# A minibinder against a PqqD family protein

Target sequence: MNITKPKRSQEMESTSLPDGMVILVNKKTSWAHTLSPLGALVWEFCDGENSVEEIVSNLKAIPEVGSRPTLEQEVSGLVKEFEDEGFFSEAGD

Starting binder sequence: DDDDDDDDDDDDDLRALIRIVWRIIERYRRRGGDDGAAVEVSFQIFRFRLNNDAEERIIRIIRRRRRRERRRNNAARALSRFRRLIRRLRQ

The predicted pose of the binder on its target:
Amino acid sequence: MNITKPKRSQEMESTSLPDGMVILVNKKTSWAHTLSPLGALVWEFCDGENSVEEIVSNLKAIPEVGSRPTLEQEVSGLVKEFEDEGFFSEAGD
Amino acid sequence: DDDDDDDDDDDDDLRALIRIVWRIIERYRRRGGDDGAAVEVSFQIFRFRLNNDAEERIIRIIRRRRRRERRRNNAARALSRFRRLIRRLRQ
Repeated sequence: MNITKPKRSQEMESTSLPDGMVILVNKKTSWAHTLSPLGALVWEFCDGENSVEEIVSNLKAIPEVGSRPTLEQEVSGLVKEFEDEGFFSEAGD
Repeated sequence: DDDDDDDDDDDDDLRALIRIVWRIIERYRRRGGDDGAAVEVSFQIFRFRLNNDAEERIIRIIRRRRRRERRRNNAARALSRFRRLIRRLRQ
């Protein structure tokens, strides 16, 4: 988790699905991913302007999401997986 | 009626996208969930491979939806630039 402010890669095509979900398509690998509503929210904050801490802070303001006792772990895990899957612009690893 | 055309087209695109994705997911679920391609992270993320035909169709749909969004955003940006220019002239 070495990306300070994760930013979605231009190689990822994304759009909304019903129920707050999102689909991502990685043009280079031909893998697709569906994200849960929480995953979709985290993905939206990966705009290069928010650190993981700021993403958690923003989500804590949402009553249904912010009350989750595992929120920080879930957000960190999602960002880590997004990084491992190559979803972000290069962050100078 | 004319404004409704863009909304109807976007709804059609969403329905087409859902049919493609749902068919893939349903096939995967019928095989008992994990088929050697386990949930790679948590139940928050489901990963699956696309064949070339499905990938092309899905990306075309996504790009059409994004073009509609950009048209709306470009109009807003043009209006913002105009307002800024008017403010300068009033100085």

The target is a PqqD family protein from the Cyanobacteriota/Melainabacteria group. The site centers on its strand from Ser30 to Leu35, which pairs with the second strand of the 91-residue binder. On one side, the binder's two helices cover target residues between Glu13 and Lys27. On the other lies a target helix bearing Leu78, Glu81, Phe82 and Glu85.

Every structure and outcome here is computed, and none is measured. Each variant is made from the best design so far.

## The paired strand and its neighbors

The pair of swaps Q44N and F48Y seems to help predicted binding. In the binder's loop, the shorter Asn44 keeps the hydrogen bonds to target Ser36, gives up Glu74 and Leu38, and settles against Ser36 and Leu78. On the binder's strand, Tyr48 stays paired with target Ala32, touches His33 and hydrogen bonds to Thr34, a polar neighbor that may suit its hydroxyl. Binder Val41 also reaches target Glu85, and binder Ser42 bonds to Glu81. Both swaps are carried forward, though their separate contributions are unknown.

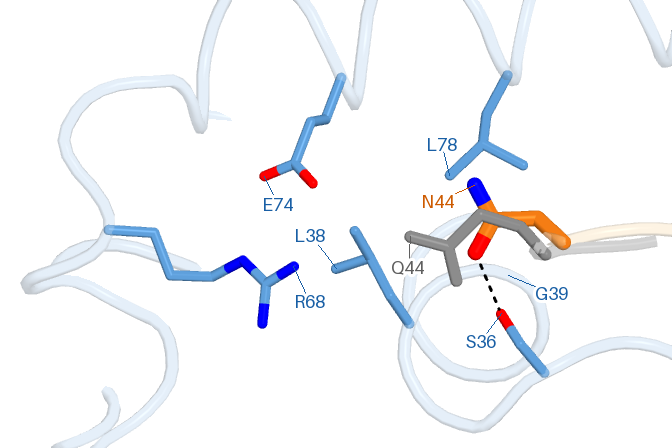
Q44N, with the old side chain in gray, the new one in orange, and target residues including Ser36, Glu74 and Leu78 in blue. Throughout, dashed lines are the polar contacts of just the one model drawn; some don't hold up in repeat predictions, and the text doesn't count them.

With A37G, N44D, R47Y and E55L included, the binder is expected to fall far short of the best design so far. Before the swaps, binder Asn44 bonds to target Ser36, Arg47 forms a salt bridge with target Glu85, and Glu55 bonds to target Ser30, while Ala37 only grazes target Trp31. An aspartate at 44 might be unwelcome near the acidic target helix, but the variant cannot be placed reliably, so the cause stays open.

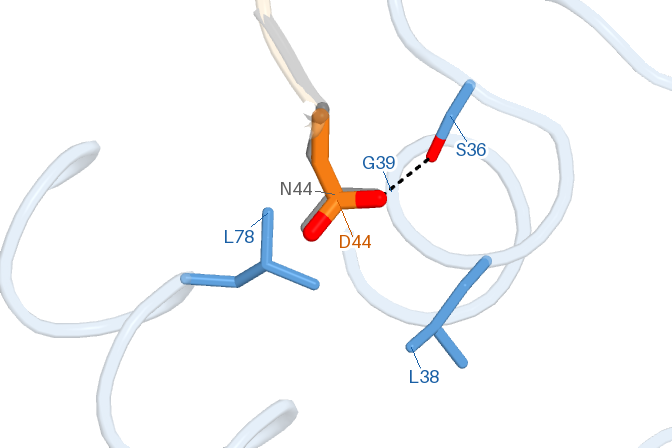
N44D beside target Ser36, Leu38 and Leu78.

L14F, I18W, R65Y and R66Y: predicted binding deteriorates sharply. These swaps put aromatic rings on both binder helices. Leu14 and Ile18 originally lie near target Pro18, Arg65 bonds to target Thr15 and the Ser16 backbone, and Arg66 pairs with target Glu13. No dependable pose emerges, and either added bulk or lost positive charge could be responsible.

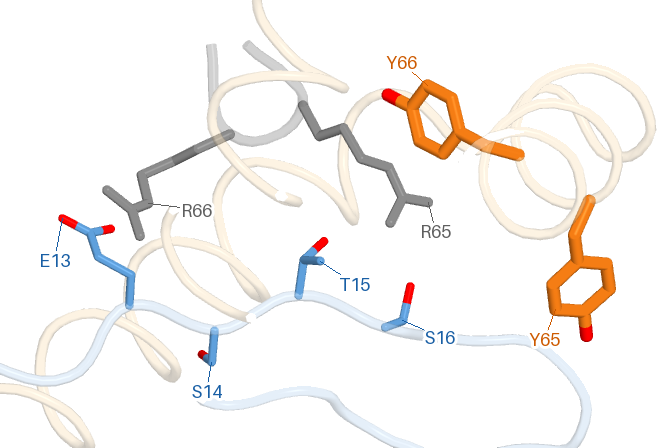
R65Y and R66Y, laid onto the earlier design's pose, with target Glu13 through Ser16.

What is modeled next is N44Y, I45M, L50M and I62H, and the set appears to impair binding severely. Besides enlarging the binder's loop residue, it replaces three branched hydrophobic side chains: Ile45 against target Leu35 and Phe82, Leu50 against target Val25 and Ala32, and Ile62 against target Glu13 to Thr15. Their shapes may matter, although the new contacts are too uncertain to interpret.

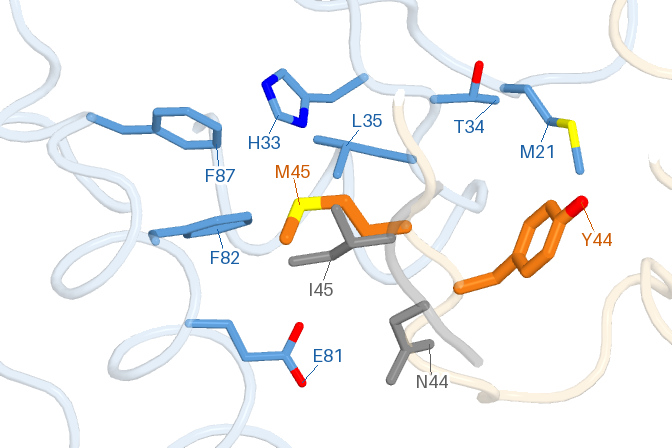
I45M and N44Y, with target residues including His33, Leu35, Glu81 and Phe82.

With I18Q, N44H, R47V and I59L, predicted binding goes a long way down. Binder Gln18 adds a hydrogen bond to target Asp19, His44 adds one to target Glu74, and Leu59 reaches target Glu13. Binder Val47 still lies against target Trp31 and His33 but offers no polar interaction in place of the Glu85 salt bridge. With so much kept or gained, the contacts do not explain the size of the drop.

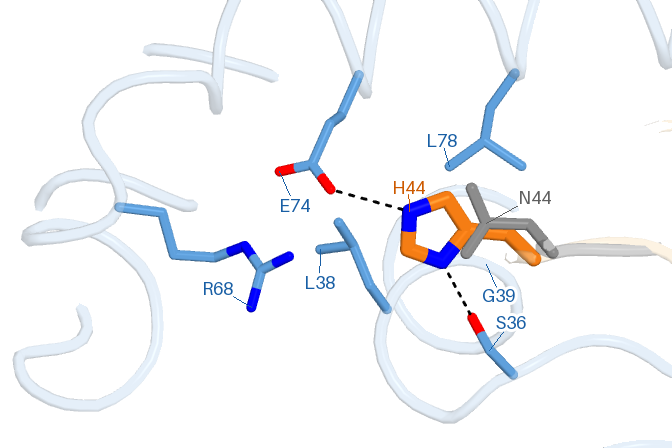
N44H among target Ser36, Leu38, Glu74 and Leu78.

Between the best design so far and the variant with L14F, L17I, V41E and N44A, the better predicted binder is the former, by a wide margin. The binder shifts on the target. Its Ala44 holds target Ser36 through the backbone alone, its Ile17 hardly reaches target Leu17, and its Glu41 leaves target Glu85 and makes a backbone hydrogen bond to Arg68. Binder Ser42 and Glu55 lose their hydrogen bonds too. Repulsion between Glu41 and the acidic target helix could contribute to the shift.

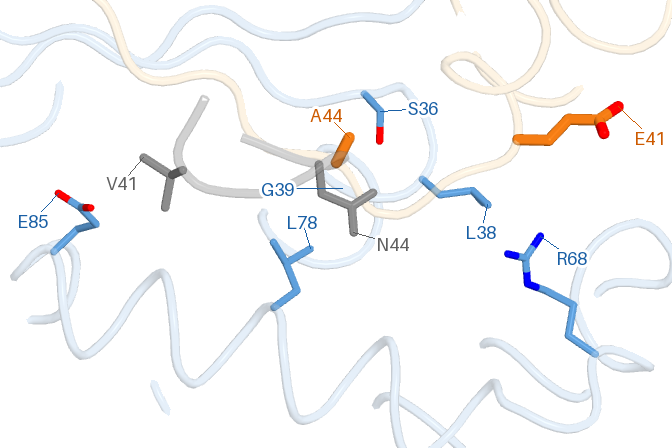
N44A and V41E, with target Ser36, Arg68, Leu78 and Glu85.

The combination R47T, N52P, I59L and F82R seems to help predicted binding. Binder Thr47 gives up the salt bridge to target Glu85 but stays against Trp31 and His33 and gains a hydrogen bond to His33. Threonine favors strands and carries a hydroxyl, which may suit this spot. Binder Leu59 extends its contact from target Val25 to Glu13 and Lys27, while Ile45 loses touch with target His33. Binder Pro52 and Arg82 make no lasting contact. No single swap can take the credit, and all four are carried forward.

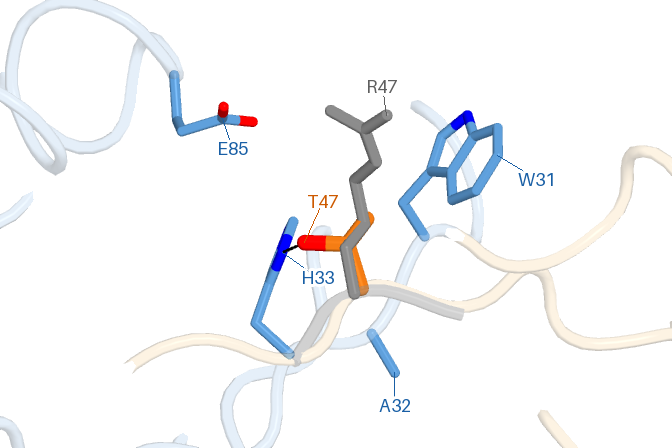
R47T with target Trp31, His33 and Glu85.

## Along the binder's two strands

As long as S42K and R90N are included, the binder is expected to underperform the best design so far by a large margin. Binder Ser42 hydrogen bonds to target Glu81 before the swap, whereas Arg90 has no stable contact, so position 42 is the likelier cause. Lysine complements glutamate in charge but may be too long to replace a close hydroxyl contact. There is no trustworthy pose to check this against.

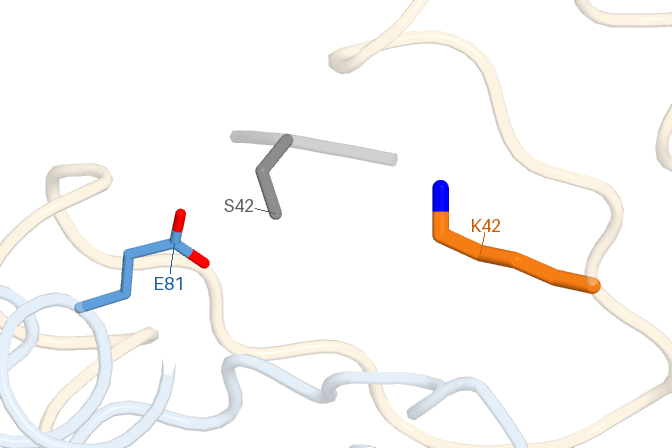
S42K, laid onto the earlier design's pose, beside target Glu81.

N44Y and R49G: modeled binding deteriorates steeply, and the binder's position becomes uncertain. Tyrosine may be too large for the spot that binder Asn44 occupies between target Ser36 and Leu78. Glycine removes the side chain that binder Arg49 rests on target Trp31, and it also tends to destabilize strands. Either change could account for the result.

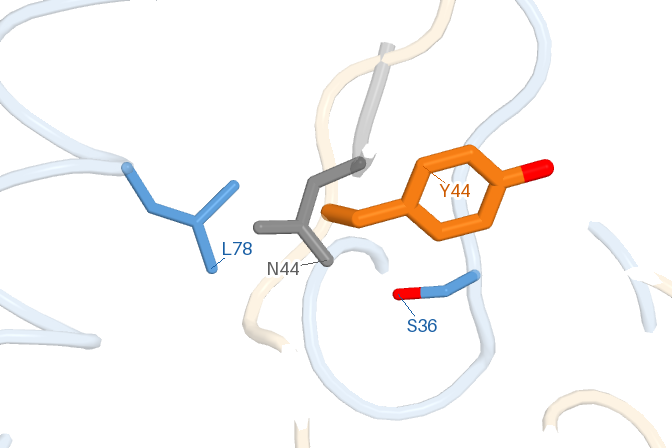
N44Y with target Ser36 and Leu78.

Modeled together, A38L and L50F appear to impair binding greatly. Binder Ala38 has no regular partner on the target, but Leu50 both pairs with the target Ser30 backbone and nestles against Val25 and Ala32. A phenyl ring might crowd this end of the strand, though the variant yields no reliable complex, and an effect of Leu38 on the binder's fold is also possible.

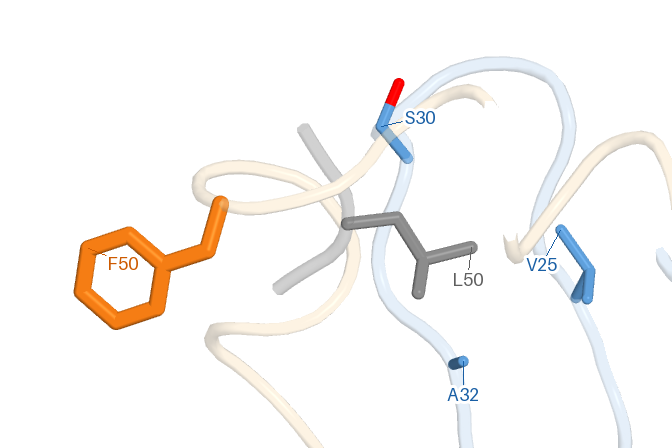
L50F, laid onto the earlier design's pose, with target Val25, Ser30 and Ala32.

What happens to predicted binding with S42D, Y48F, R65N and L85Y is that it falls heavily. Binder position 42 now carries a negative charge where serine bonds to target Glu81, position 48 loses its hydroxyl near target Thr34, and position 65 has less reach toward target Thr15 and Ser16. Binder Leu85 has no steady contact to lose. Disrupted polar contacts are a plausible cause, but no firm pose confirms it.

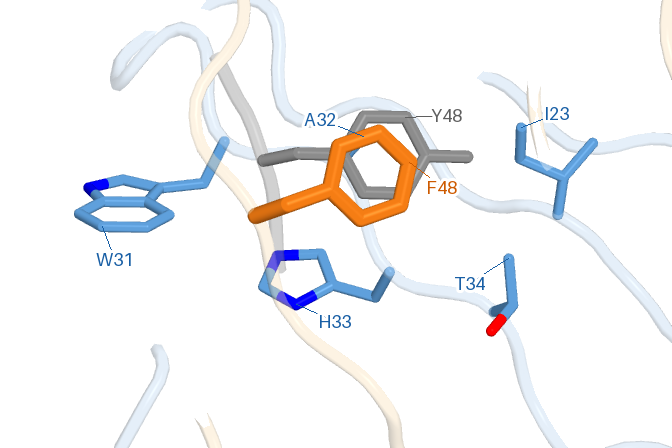
Y48F with target Ala32, His33 and Thr34.

Of the two, the best design so far and the F46V and R65Y variant, the former is predicted to bind far better. Binder Val46 preserves the backbone pairing with target Thr34, but Tyr65 only brushes target Thr15 and Ser16, where arginine makes hydrogen bonds. New packing by the binder's first helix does not compensate. The lost bonds are the most visible explanation, although the ring at 46 could also support the binder's fold.

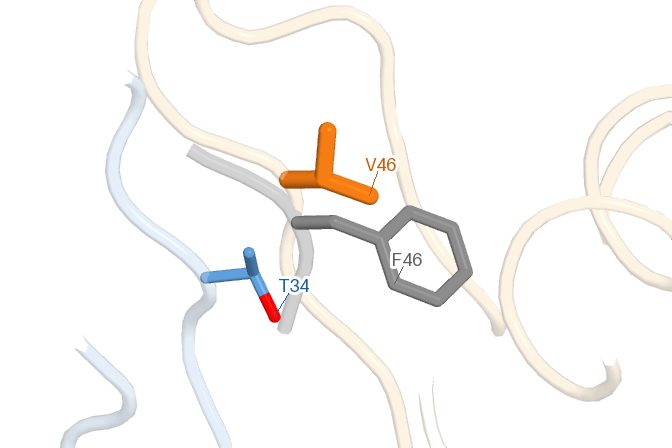
F46V beside target Thr34.

## The binder's helices and the adjoining strand

The set V21I, I25R, E55L and R84N seems to help binding in the prediction. Binder Val21 scarcely meets the target, whereas the slightly larger Ile21 lies against target Leu17 and Ile23, probably filling this hydrophobic patch better. Binder Leu55 still touches target Ser30 without glutamate's hydrogen bond, so that bond looks dispensable, and E55L need not be what hurt the earlier variant containing it. Binder Arg25 and Asn84 have no persistent contact. All four swaps are carried forward together.

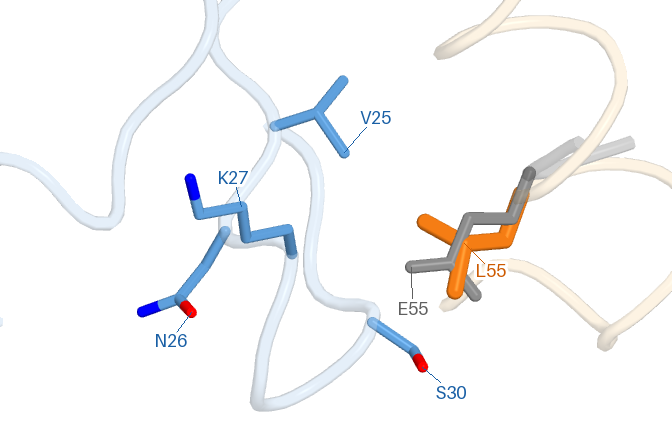
E55L with target Val25, Lys27 and Ser30.

With L14M, I18M, R49N and L50I included, the binder is expected to trail the best design so far badly. Both methionines touch target Pro18, and binder Asn49 stays on target Trp31. Binder Ile50 keeps its backbone bond but no longer reaches target Val25, and binder Arg63 loses its salt bridge to target Glu13. Branching nearer the backbone may fit position 50 poorly, though that swap is not tested alone.

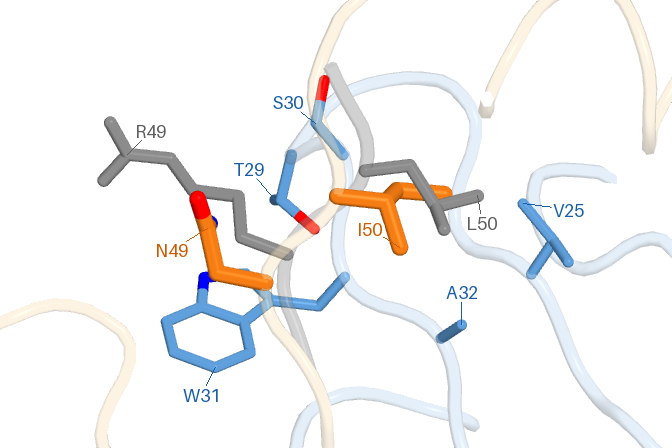
L50I and R49N with target Val25, Ser30, Trp31 and Ala32.

L17F, Y48F, L50I and I62T: computed binding deteriorates drastically. Beforehand, binder Leu17 sits on target Leu17 and Ile23, and binder Ile62 covers target Glu13 to Thr15. The swaps enlarge the first and shrink the second, while repeating changes at 48 and 50 from other unfavorable variants. Without a credible pose, their effects cannot be separated.

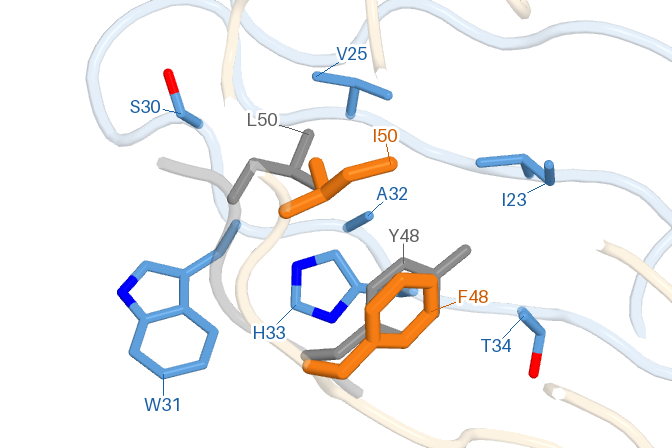
Y48F and L50I with target residues including Val25, Ala32 and Thr34.

The next variant carries L17F, N44Q, F46I and L50N, which appear to weaken modeled binding severely. Binder Asn50 puts a polar amide where leucine meets the nonpolar target Val25 and Ala32, a likely cost. Position 44 returns to its starting glutamine, and binder position 17 again takes a ring. The complex is too uncertain to show which change matters.

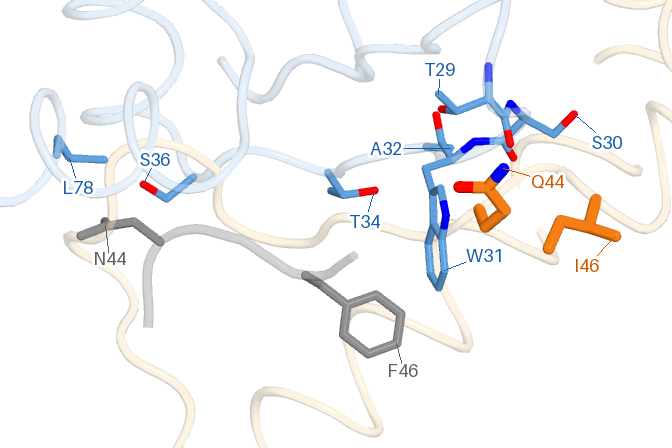
N44Q and F46I, laid onto the earlier design's pose, with target Thr34, Ser36 and Leu78.

With L14I, F46T, P52S and R77Y, predicted binding drops a great deal. Binder Ile14 touches target Pro18 instead of Leu17, binder Ile21 also loses target Leu17, and binder Arg63 loses its salt bridge to target Glu13. Binder Thr46 keeps the backbone pairing with target Thr34, while Ser52 and Tyr77 make no steady contact. Looser helix packing against the target may be the cause, whether direct or passed through the binder's fold.

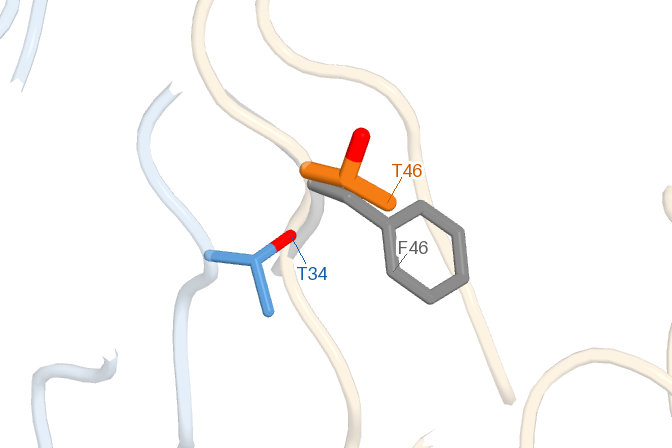
F46T beside target Thr34.

Between the best design so far and the I58L and R81M variant, the better predicted binder is the former, by a clear but less drastic margin. Binder Ile58 rests on target Ile23, whereas Leu58 meets Val25 instead. Binder position 81 has no stable contact either way. This suggests that covering Ile23 is worth more than adding to Val25, which binder Leu50 and Leu59 already cover.

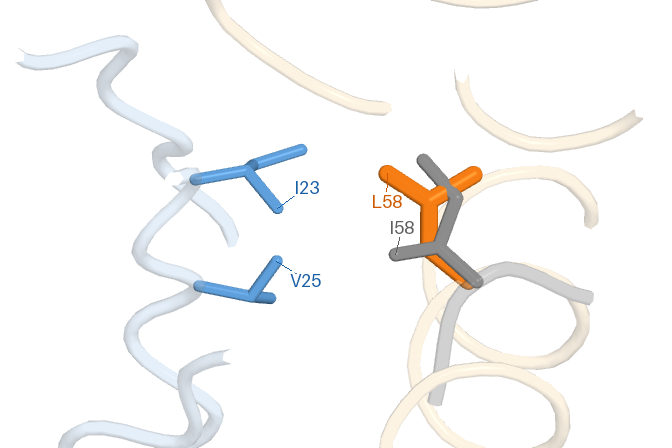
I58L with target Ile23 and Val25.

## The whole interface

The best design overall carries Q44N, F48Y, R47T, N52P, I59L, F82R, V21I, I25R, E55L and R84N. It is predicted to bind far better than the starting design, and its interface is modeled with confidence.

Final binder sequence: DDDDDDDDDDDDDLRALIRIIWRIRERYRRRGGDDGAAVEVSFNIFTYRLNPDALERILRIIRRRRRRERRRNNAARALSRRRNLIRRLRQ

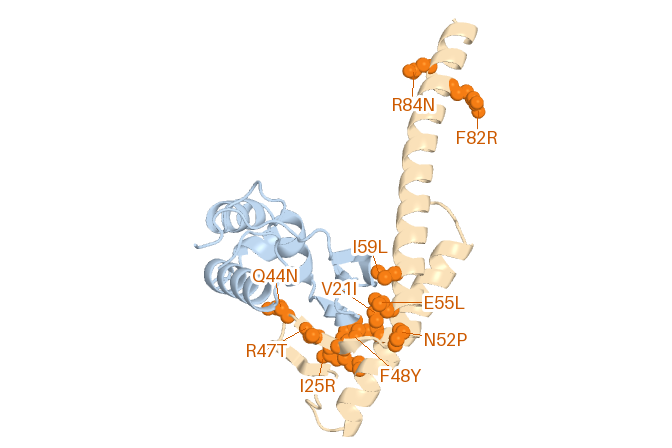
The final complex, with the target in pale blue, the binder in pale orange, and side chains that differ from the start as orange spheres.

The predictions favor a binder whose backbone at 44, 46, 48 and 50 pairs with target Ser36, Thr34, Ala32 and Ser30. Side-chain preferences are inferences, since the swaps always come in groups. Around the strand, the favored polar residues are uncharged hydrogen bonders: Ser42 for target Glu81, Asn44 for target Ser36, Thr47 for target His33 and Tyr48 for target Thr34. Packing comes from binder Ile45 on target Leu35 and Phe82, Arg49 on target Trp31, and Leu50 on target Val25 and Ala32.

On the binder's helices, the predictions favor aliphatic side chains at 14, 17, 18, 21 and 58 over target Leu17, Pro18 and Ile23, and at 55, 59 and 62 over the neighboring strands. Arginines at binder 63, 65 and 66 serve the polar edge from target Glu13 to Ser16.

The changes to avoid, judging by the variants predicted to bind worse, are charge at binder 42, an acid at 41, aromatic rings on the first helix's contact face or at 65, and replacements for Asn44, Phe46, Arg49, Leu50 or Ile58.